Substitutions in a minibinder for a protein-disulfide reductase

The binder covers a mostly helical surface on a protein-disulfide reductase from Planoprotostelium fungivorum, where nonpolar side chains lie among charged ones and neighbouring loops. Every structure and binding verdict here comes from computation, and none from experiment.

Target sequence: MSETIKVPTLIEISTDDLQGKIIAVYFSAHWCGPCRQFTPLLIATYQKLKEEGKPFEVVFISNDKDQAGFKSYFSKMPWKAVDFADEERRDAIGDKLHLKGLPTLIVLNSEGKVLSKNGQPDVTKLKEKAFDVWSTTEPKEKGDCIVS

Starting binder, 72 residues: MTLREKLEKGYVPVKSKEEAKRVLKEAGIELNENFDKDEDDFAYDLGKDEDYNYFLYFHPDYGYFMIRNKRQ

In silico complex, binder last:
């Protein structure tokens, strides 16, 4: 089984913002205490990577209970989000990536292949240095491991 | 380097909420009058200018730091 998610399904506007980048898919909600603790760490990491010129993007997938909660939480984030109204897409991405709890950070390459399912511990331990680990990780397609 | 130039590159550490207010005022940025009453435990809406919203965050590993987000 490939751990690939198609990059175009992550944003409703344009895939140009994601081209050539490592993409961290961030499942989170404002009501979630551990999420509120992790979010400022991820923001600092994101801003440091931006300062270093690294090709990195975060896409927030909200598990907030309603639009107002989503807007309040997202307004404090410097990255991108899946449209909260598109519940079907939010659920489908979570199912595809086997979401189990919050916060969860799943790191993909620019082709949507999984580089890490443990992005939250990666960032907690390594902060901005996690990018170097992710960028040198060989992504796995199910076919590559089996058919080659 | 000006505050705005620093925030364009990344985040700006500050030592306290009081320092955050002071540096925003010095940069001519309109402060949020309810900043001190914000009950959020990780992020505070500090203020705005024509194009940006300014936020203060706290994390134990970083202390207080500021960013700005461009409005749509």
């Amino acid at each position: 089984m490939s751990e690939t998610i198609k990059v175009p399904t992550l944003i409703e506007i344009s895939t140009d913002d994601l081209q050539g980048k490592i993409i961290a898919v961030y499942f989170s909600a404002h009501w979630c205490g551990p999420c509120r603790q992790f979010t400022p760490l991820l923001i600092a990491t994101y801003q440091k990577l931006k300062e270093e010129g690294k090709p990195f993007e975060v896409v927030f997938i909200s598990n907030d209970k309603d639009q107002a909660g989503f807007k309040s939480y997202f307004s404090k984030m410097p990255w991108k989000a899946v449209d909260f109204a598109d519940e079907e897409r939010r659920d489908a991405i979570g199912d595809k990536l086997h979401l189990k709890g919050l916060p969860t950070l799943i790191v993909l390459n620019s082709e949507g292949k999984v580089l890490s399912k443990n992005g939250q511990p990666d960032v907690t331990k390594l902060k901005e240095k996690a990018f170097d680990v992710w960028s040198t990780t060989e992504p796995k397609e199910k076919g590559d491991c089996i058919v080659s | 380097m000006t505050l705005r130039e620093k925030l364009e590159k990344g985040y700006v550490p500050v030592k306290s909420k009081e320092e955050a207010k002071r540096v925003l005022k010095e940069a001519g940025i309109e402060l949020n009058e309810n900043f001190d009453k914000d009950e959020d435990d990780f992020a505070y809406d500090l203020g705005k200018d024509e194009d940006y919203n300014y936020f203060l965050y706290f994390h134990p590993d970083y202390g207080y730091f500021m960013i700005r987000n461009k409005r749509q």

All substitutions are in the binder. Each variant is made from the running best, initially the starting design, and compared with it.

1. Problem: What does Y11K + F65V + N69R do? Binder Tyr11 rests on target Ala44 and Gln47, Phe65 on target Pro40 and Ala44, and Asn69 touches target Pro78 while hydrogen bonding to the Met77 backbone. Solution: Predicted affinity is far lower, and no reliable pose emerges. Removing two aromatic rings from the same target helix may cost too much packing, though the substitutions cannot be judged separately.

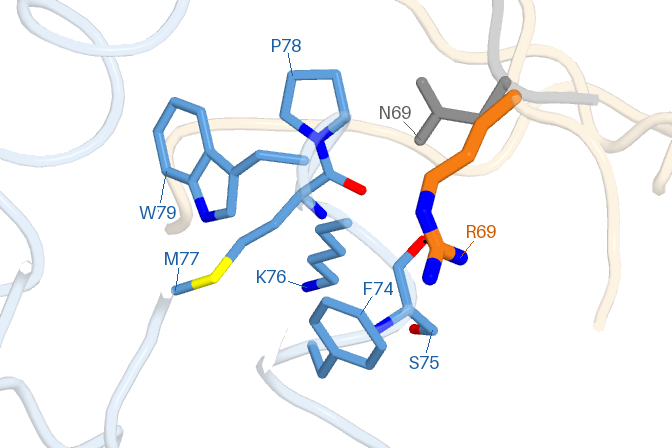
N69R near target Met77 and Pro78, with the old side chain gray, the new one orange and target residues blue. The close-ups each come from a single predicted structure, whose polar contacts are dashed; the text goes by what most predictions agree on, which may be fewer bonds.

2. Problem: How does D41W + H59L + F65V fare? Binder Asp41 forms a salt bridge with target Arg36, while His59 lies on target Pro40 and Leu41, and Phe65 on Pro40 and Ala44. Solution: This is expected to be a much weaker binder, and its placement is uncertain. Again a short valine replaces Phe65, plausibly leaving the helix poorly covered.

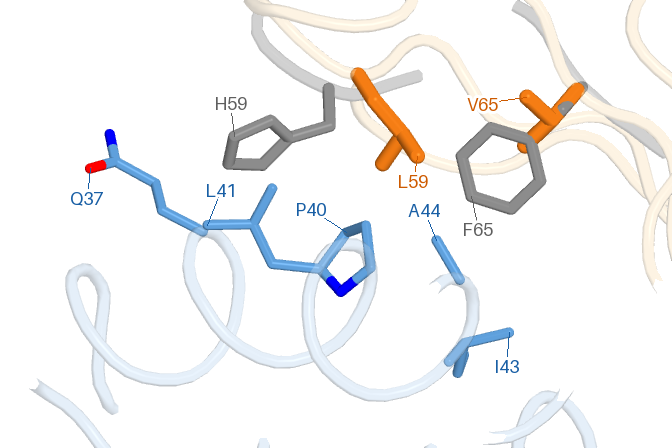
H59L + F65V beside target Pro40, Leu41 and Ala44.

3. Problem: What follows from F58N + D61N + Y62F? Binder Phe58 grazes target Pro40, Asp61 pairs with target Lys127, and Tyr62 contacts target Leu41, Ala44 and Lys127. Solution: A large predicted loss, with no dependable pose. Asparagine lacks the charge for a salt bridge, and losing the Phe58 ring or Tyr62 hydroxyl could also matter.

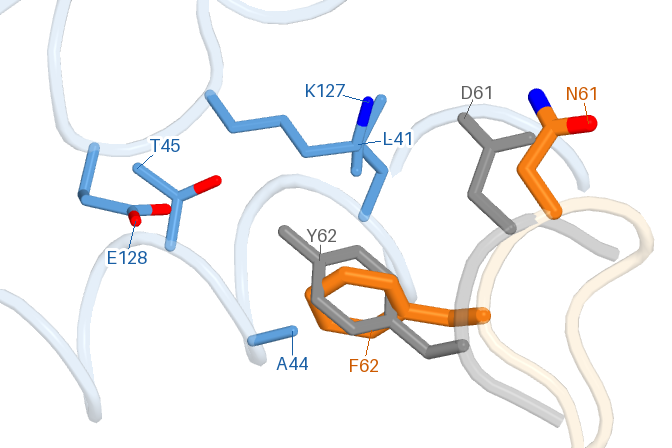
Y62F + D61N near target Leu41, Ala44 and Lys127.

4. Problem: What about D41Y + F42L? Binder Asp41 pairs with target Arg36, and Phe42, also in a loop, sits against target Arg36, Thr39, Pro40, Tyr73 and Lys76. Solution: Predicted affinity is about the same, so the running best stands. Tyr41 leans on Arg36, while Leu42 keeps only Pro40. The thinner contacts do not explain the tie, but the Arg36 salt bridge appears dispensable.

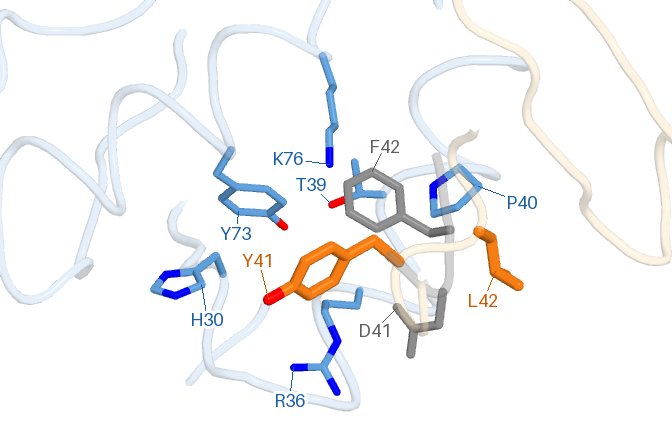
F42L + D41Y with target Arg36, Pro40 and Tyr73.

5. Problem: Where does Y11R + F58H + N69D lead? Binder Tyr11 covers target Ala44 and Gln47, Phe58 brushes target Pro40, and Asn69 bonds to the target's Met77 backbone. Solution: To a much weaker predicted binder that cannot be placed with confidence. A charge may suit position 11 poorly, and aspartate cannot donate a hydrogen bond to a backbone carbonyl as asparagine can.

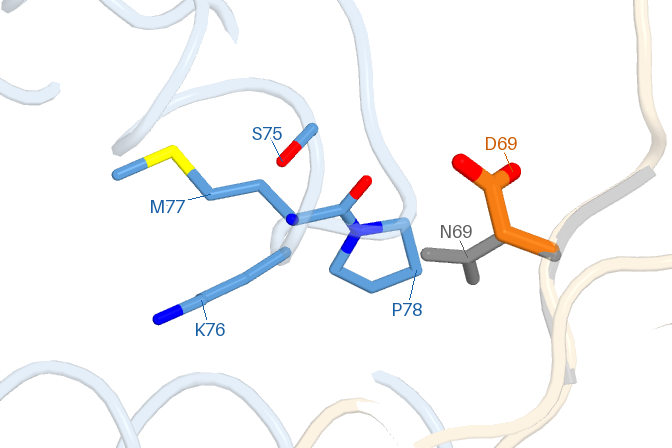
N69D near target Met77 and Pro78, with the variant laid onto the earlier design's pose.

6. Problem: How does D41E + F65L compare? Binder Asp41 pairs with target Arg36, and Phe65 lies over target Pro40 and Ala44. Solution: Predicted affinity falls sharply, and the pose is unresolved. Since glutamate preserves the charge, suspicion falls on leucine, which is nonpolar but lacks the flat face of phenylalanine.

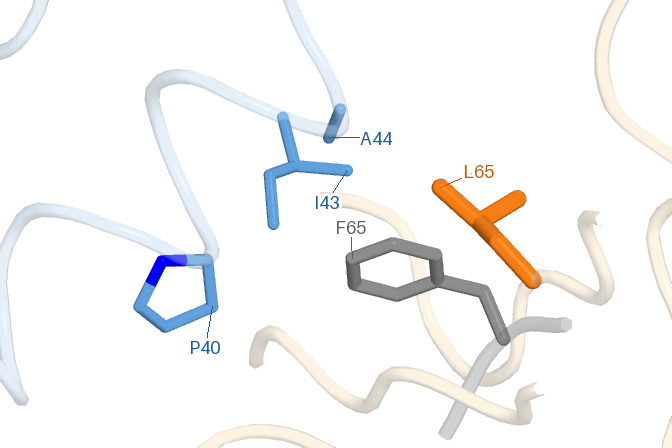
F65L beside target Pro40, Ile43 and Ala44.

7. Problem: What does K37E + H59E do? Binder Lys37 has no lasting target contact, and His59, on a strand, touches target Pro40 and Leu41. Solution: This is expected to be a stronger binder and becomes the running best. Glu59 keeps both contacts, and Glu37 makes none. Binder Tyr62 gains a hydrogen bond to target Glu128, Phe65 shifts from target Pro40 to Ile43, and Tyr11 from target Ala44 to Lys48. Slight reseating, or added negative charge facing a lysine-rich surface, could explain the gain.

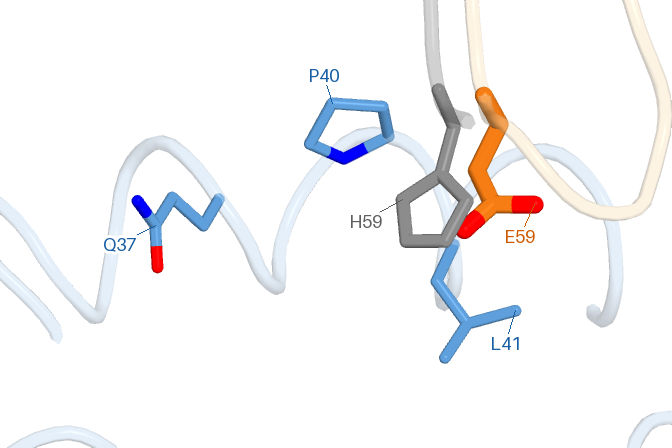
H59E next to target Gln37, Pro40 and Leu41.

8. Problem: What comes of K9D + Y11N + E39I? Binder Lys9 makes a backbone-to-backbone hydrogen bond with target Glu51, Tyr11 lies on target Gln47 and Lys48, and Glu39 has no stable contact. Solution: The predicted loss is large. Asp9 only skims Glu51, Asn11 only skims Gln47, and Ile39 makes no steady contact. Binder Ile67 also leaves target Ile43. Asparagine is probably too small and polar to cover this end of the helix.

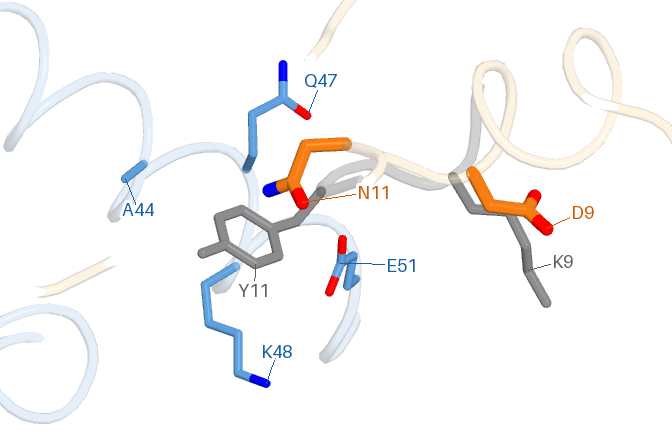
Y11N + K9D near target Gln47, Lys48 and Glu51.

9. Problem: How does E8P + D61E + F65Y fare? Binder Glu8 has a backbone hydrogen bond to target Lys50, Asp61 pairs with target Lys127, and Phe65 covers target Ile43 and Ala44. Solution: Predicted affinity is far lower, with no trustworthy pose. Proline may distort the binder's helix, and tyrosine may push a hydroxyl into a nonpolar patch.

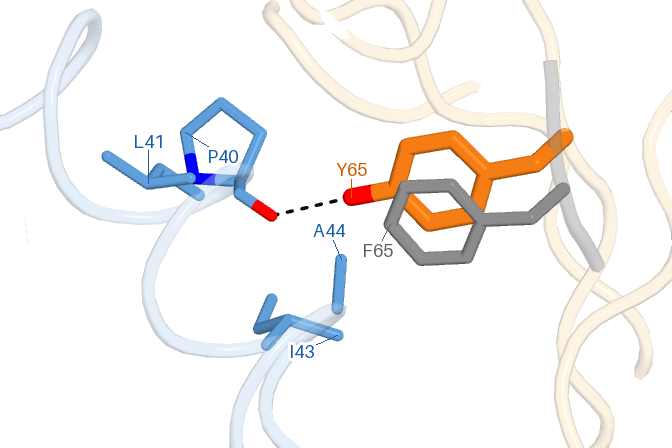
F65Y with target Pro40, Ile43 and Ala44.

10. Problem: And D61E + F65M? Binder Asp61 forms its salt bridge with target Lys127, and Phe65 rests on target Ile43 and Ala44. Solution: The variant is expected to be a weaker binder. Glu61 keeps the salt bridge, but Met65 touches only Ala44. A flexible chain seems to cover this patch less well than the ring.

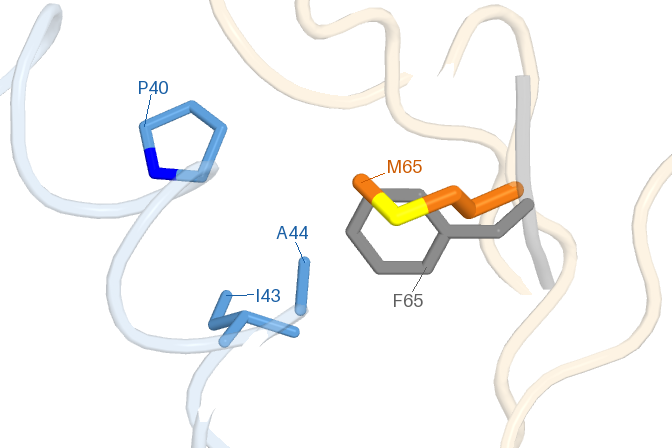
F65M near target Ile43 and Ala44.

11. Problem: What does E8K + F42L + E59D change? Binder Glu8 bonds through its backbone to target Lys50, Phe42 meets target Arg36, Pro40, Tyr73 and Lys76, and Glu59 meets target Pro40 and Leu41. Solution: Predicted affinity is essentially unchanged, and the running best stays. Leu42 keeps those neighbours and adds target Thr39, Asp59 holds only Leu41, and Lys8 hardly reaches Lys50. Position 42 apparently does not require a ring.

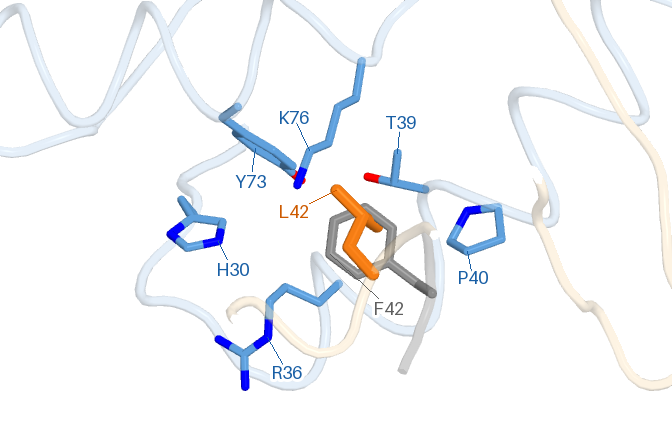
F42L among target Arg36, Thr39, Pro40, Tyr73 and Lys76.

12. Problem: What follows from F42Y + N69R? Binder Phe42 touches target Arg36, Pro40, Tyr73 and Lys76, and Asn69 bonds to the backbone of target Ser75 and Met77. Solution: A predicted loss. Tyr42 gives up Tyr73 and Lys76, while Arg69 bonds to the backbone of target Phe74 and Met77 and leans on Phe74. Binder Glu8 loses its bond to target Lys50. The added hydroxyl or the long arginine may unsettle the fit.

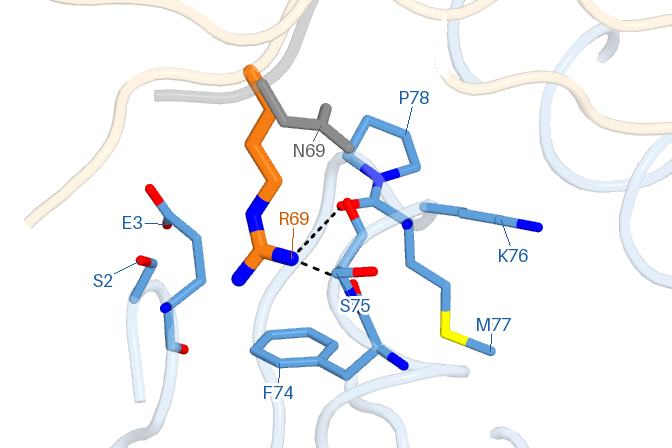
N69R beside target Phe74, Ser75 and Met77.

13. Problem: How does K9R + Y11L + F42W compare? Binder Lys9 shares a backbone hydrogen bond with target Glu51, Tyr11 contacts target Gln47 and Lys48, and Phe42 contacts target Arg36, Pro40, Tyr73 and Lys76. Solution: Predicted affinity is higher, making this the running best. Leu11 adds target Ala44, Trp42 trades Arg36 for target Thr39, and Arg9 only brushes target Gln47, Lys50 and Glu51. Better nonpolar packing at 11, 42 or both is a likely reason.

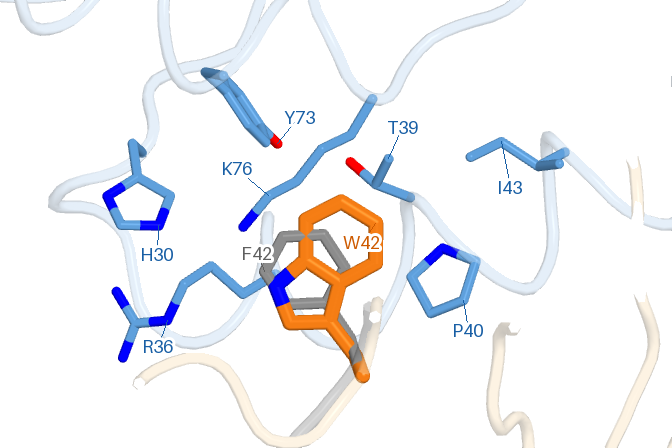
F42W among target Thr39, Pro40, Tyr73 and Lys76.

14. Problem: What about E59Y + D61T + N69S? Binder Glu59 lies on target Pro40 and Leu41, Asp61 pairs with target Lys127, and Asn69 engages target Met77 and Pro78. Solution: This is expected to be a weaker binder. Tyr59 keeps its neighbours, but Thr61 scarcely meets Lys127 and Ser69 has no lasting contact. Binder Tyr62 switches its hydrogen bond from target Glu128 to Lys48, and Phe65 leaves target Ile43. Lost polar anchoring probably contributes.

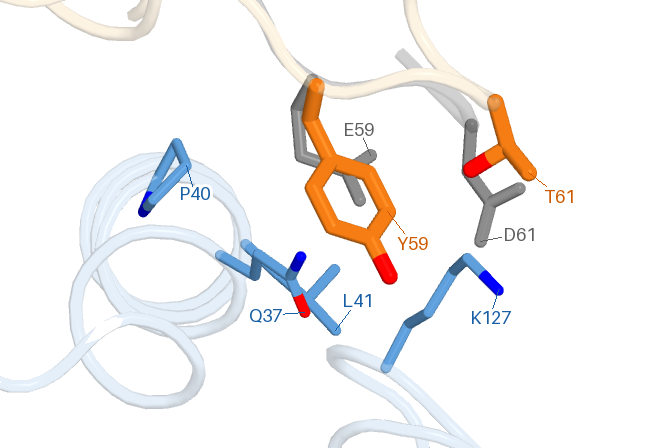
E59Y + D61T near target Pro40, Leu41 and Lys127.

15. Problem: What does E8L + E59L + Y62K do? Binder Glu8 bonds to target Lys50, Glu59 touches target Pro40 and Leu41, and Tyr62 spans target Leu41, Ala44, Lys48 and Lys127 while bonding to Glu128. Solution: Predicted affinity drops steeply. Leu59 stays in contact, Leu8 does not, and Lys62 merely grazes Ala44. Binder Leu11 also loses target Gln47 and Lys48. Replacing a broad ring with a positive charge between target lysines is a plausible cause.

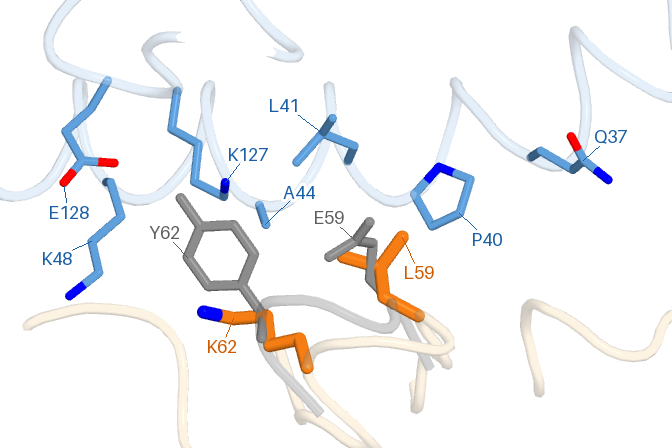
Y62K + E59L with target Leu41, Ala44, Lys48, Lys127 and Glu128.

16. Problem: Where does R9Y + L11E lead? Binder Arg9 lightly touches target Gln47, Lys50 and Glu51, and Leu11 covers target Ala44, Gln47 and Lys48. Solution: To a large predicted loss, without a credible pose. Although Lys48 is nearby, glutamate probably cannot replace leucine's nonpolar packing. The part played by Tyr9 is unknown.

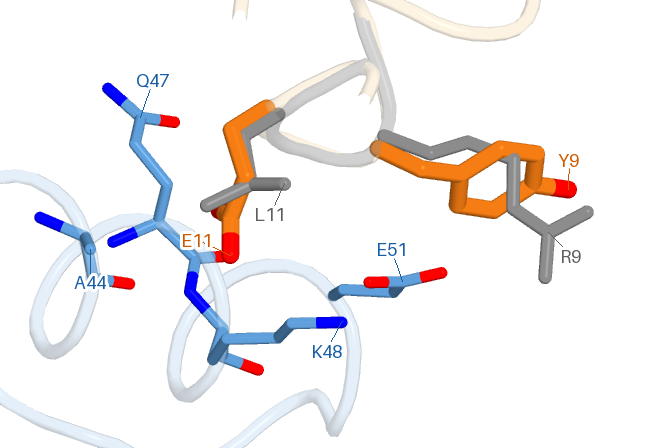
L11E + R9Y near target Ala44, Gln47, Lys48 and Glu51, with the variant laid onto the earlier design's pose.

17. Problem: How does D61V + F65W fare? Binder Asp61 pairs with target Lys127, and Phe65 sits on target Ile43 and Ala44. Solution: It is expected to be a far weaker binder, and its position on the target is unclear. Valine cannot form the salt bridge, and tryptophan may be too bulky here.

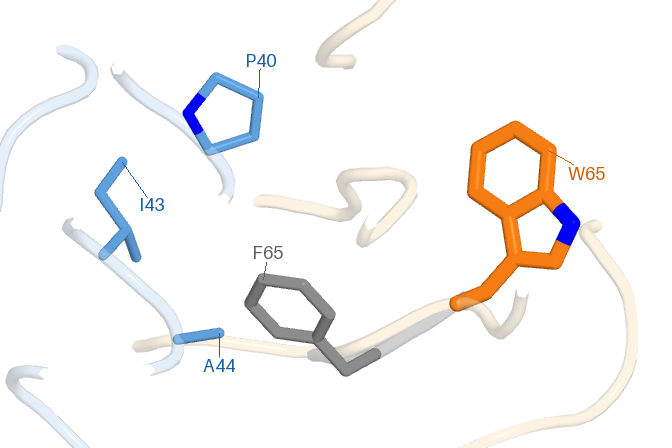
F65W next to target Pro40, Ile43 and Ala44.

18. Problem: What comes of A43V + I67V? Both sit on binder strands, Ala43 against target Lys76 and Ile67 against target Ile43, Gln47 and Pro78. Solution: A predicted gain, and the variant becomes the running best. Val43 still meets Lys76, Val67 keeps only Gln47, and binder Asp40 loses its salt bridge to Lys76. These contacts do not explain the gain, though valine's preference for strands might help at 43.

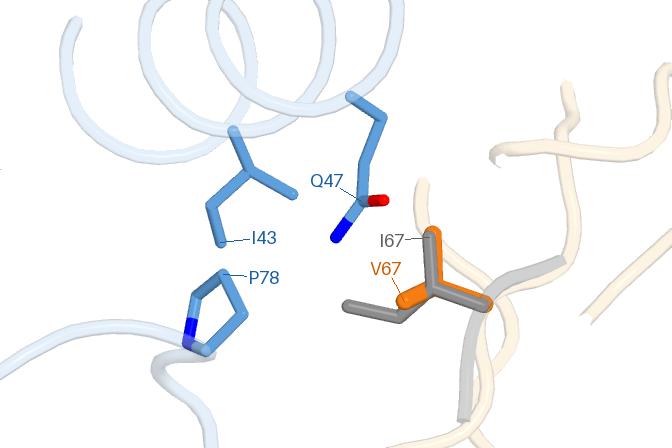
I67V near target Ile43, Gln47 and Pro78.

19. Problem: What does E8A + L11M + D40V change? Binder Glu8 bonds through its backbone to target Lys50, Leu11 covers target Ala44, Gln47 and Lys48 with a backbone bond to Glu51, and Asp40 hydrogen bonds to target His30. Solution: Predicted affinity is lower. Ala8 and Met11 preserve their contacts, but Val40 loses His30. That missing bond may contribute, as may the removal of two negative charges.

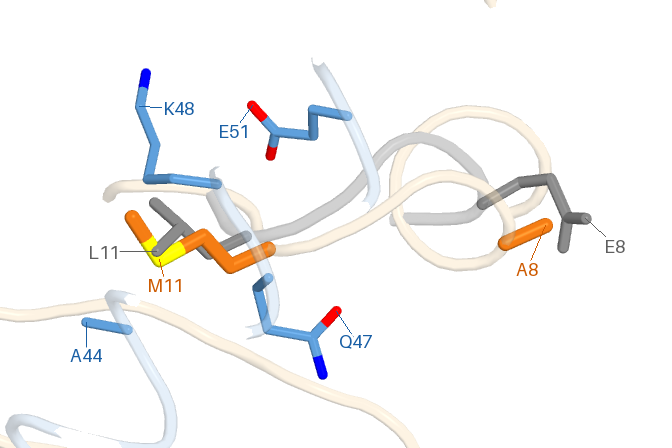
L11M + E8A beside target Ala44, Gln47, Lys48 and Glu51.

The overall best is variant 18, which carries K9R + Y11L + K37E + F42W + A43V + H59E + I67V. It has a confidently modelled interface and is expected to be a much stronger binder than the start.

Final binder: MTLREKLERGLVPVKSKEEAKRVLKEAGIELNENFDEDEDDWVYDLGKDEDYNYFLYFEPDYGYFMVRNKRQ

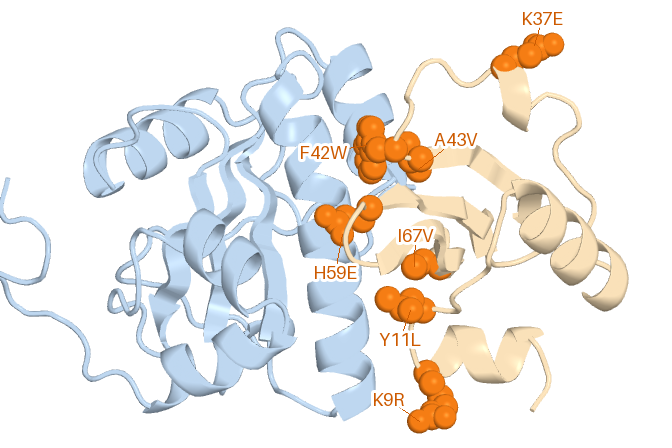
The whole final complex, with the target pale blue, the binder pale orange and side chains that differ from the start as orange spheres.

What does this target want? The predictions favor nonpolar cover along its helix from Pro40 to Lys48, held by polar contacts at the edges. Binder Phe65 covers target Ile43 and Ala44, and every variant replacing it shows a predicted loss. Binder Tyr62 lies across target Leu41 and Ala44, with a hydrogen bond to Glu128. Binder position 11 suits leucine or tyrosine, and position 42 takes tryptophan, phenylalanine or leucine against target Pro40 and its neighbours. Valines at binder positions 43 and 67 fit beside target Lys76 and Gln47.

At the edges, the predictions favor keeping binder Asp61 for target Lys127, Asp40 for target His30, Asn69 near target Pro78, and an acidic side chain at 59. Binder Tyr57, which bonds to the target's Lys76 backbone, and Phe55, which touches that lysine, remain untested. They argue against charged or small polar residues at binder position 11, lysine at 62, an uncharged residue at 61 and any of the replacements tried at 65. Because substitutions always come in groups, each of these preferences is an inference.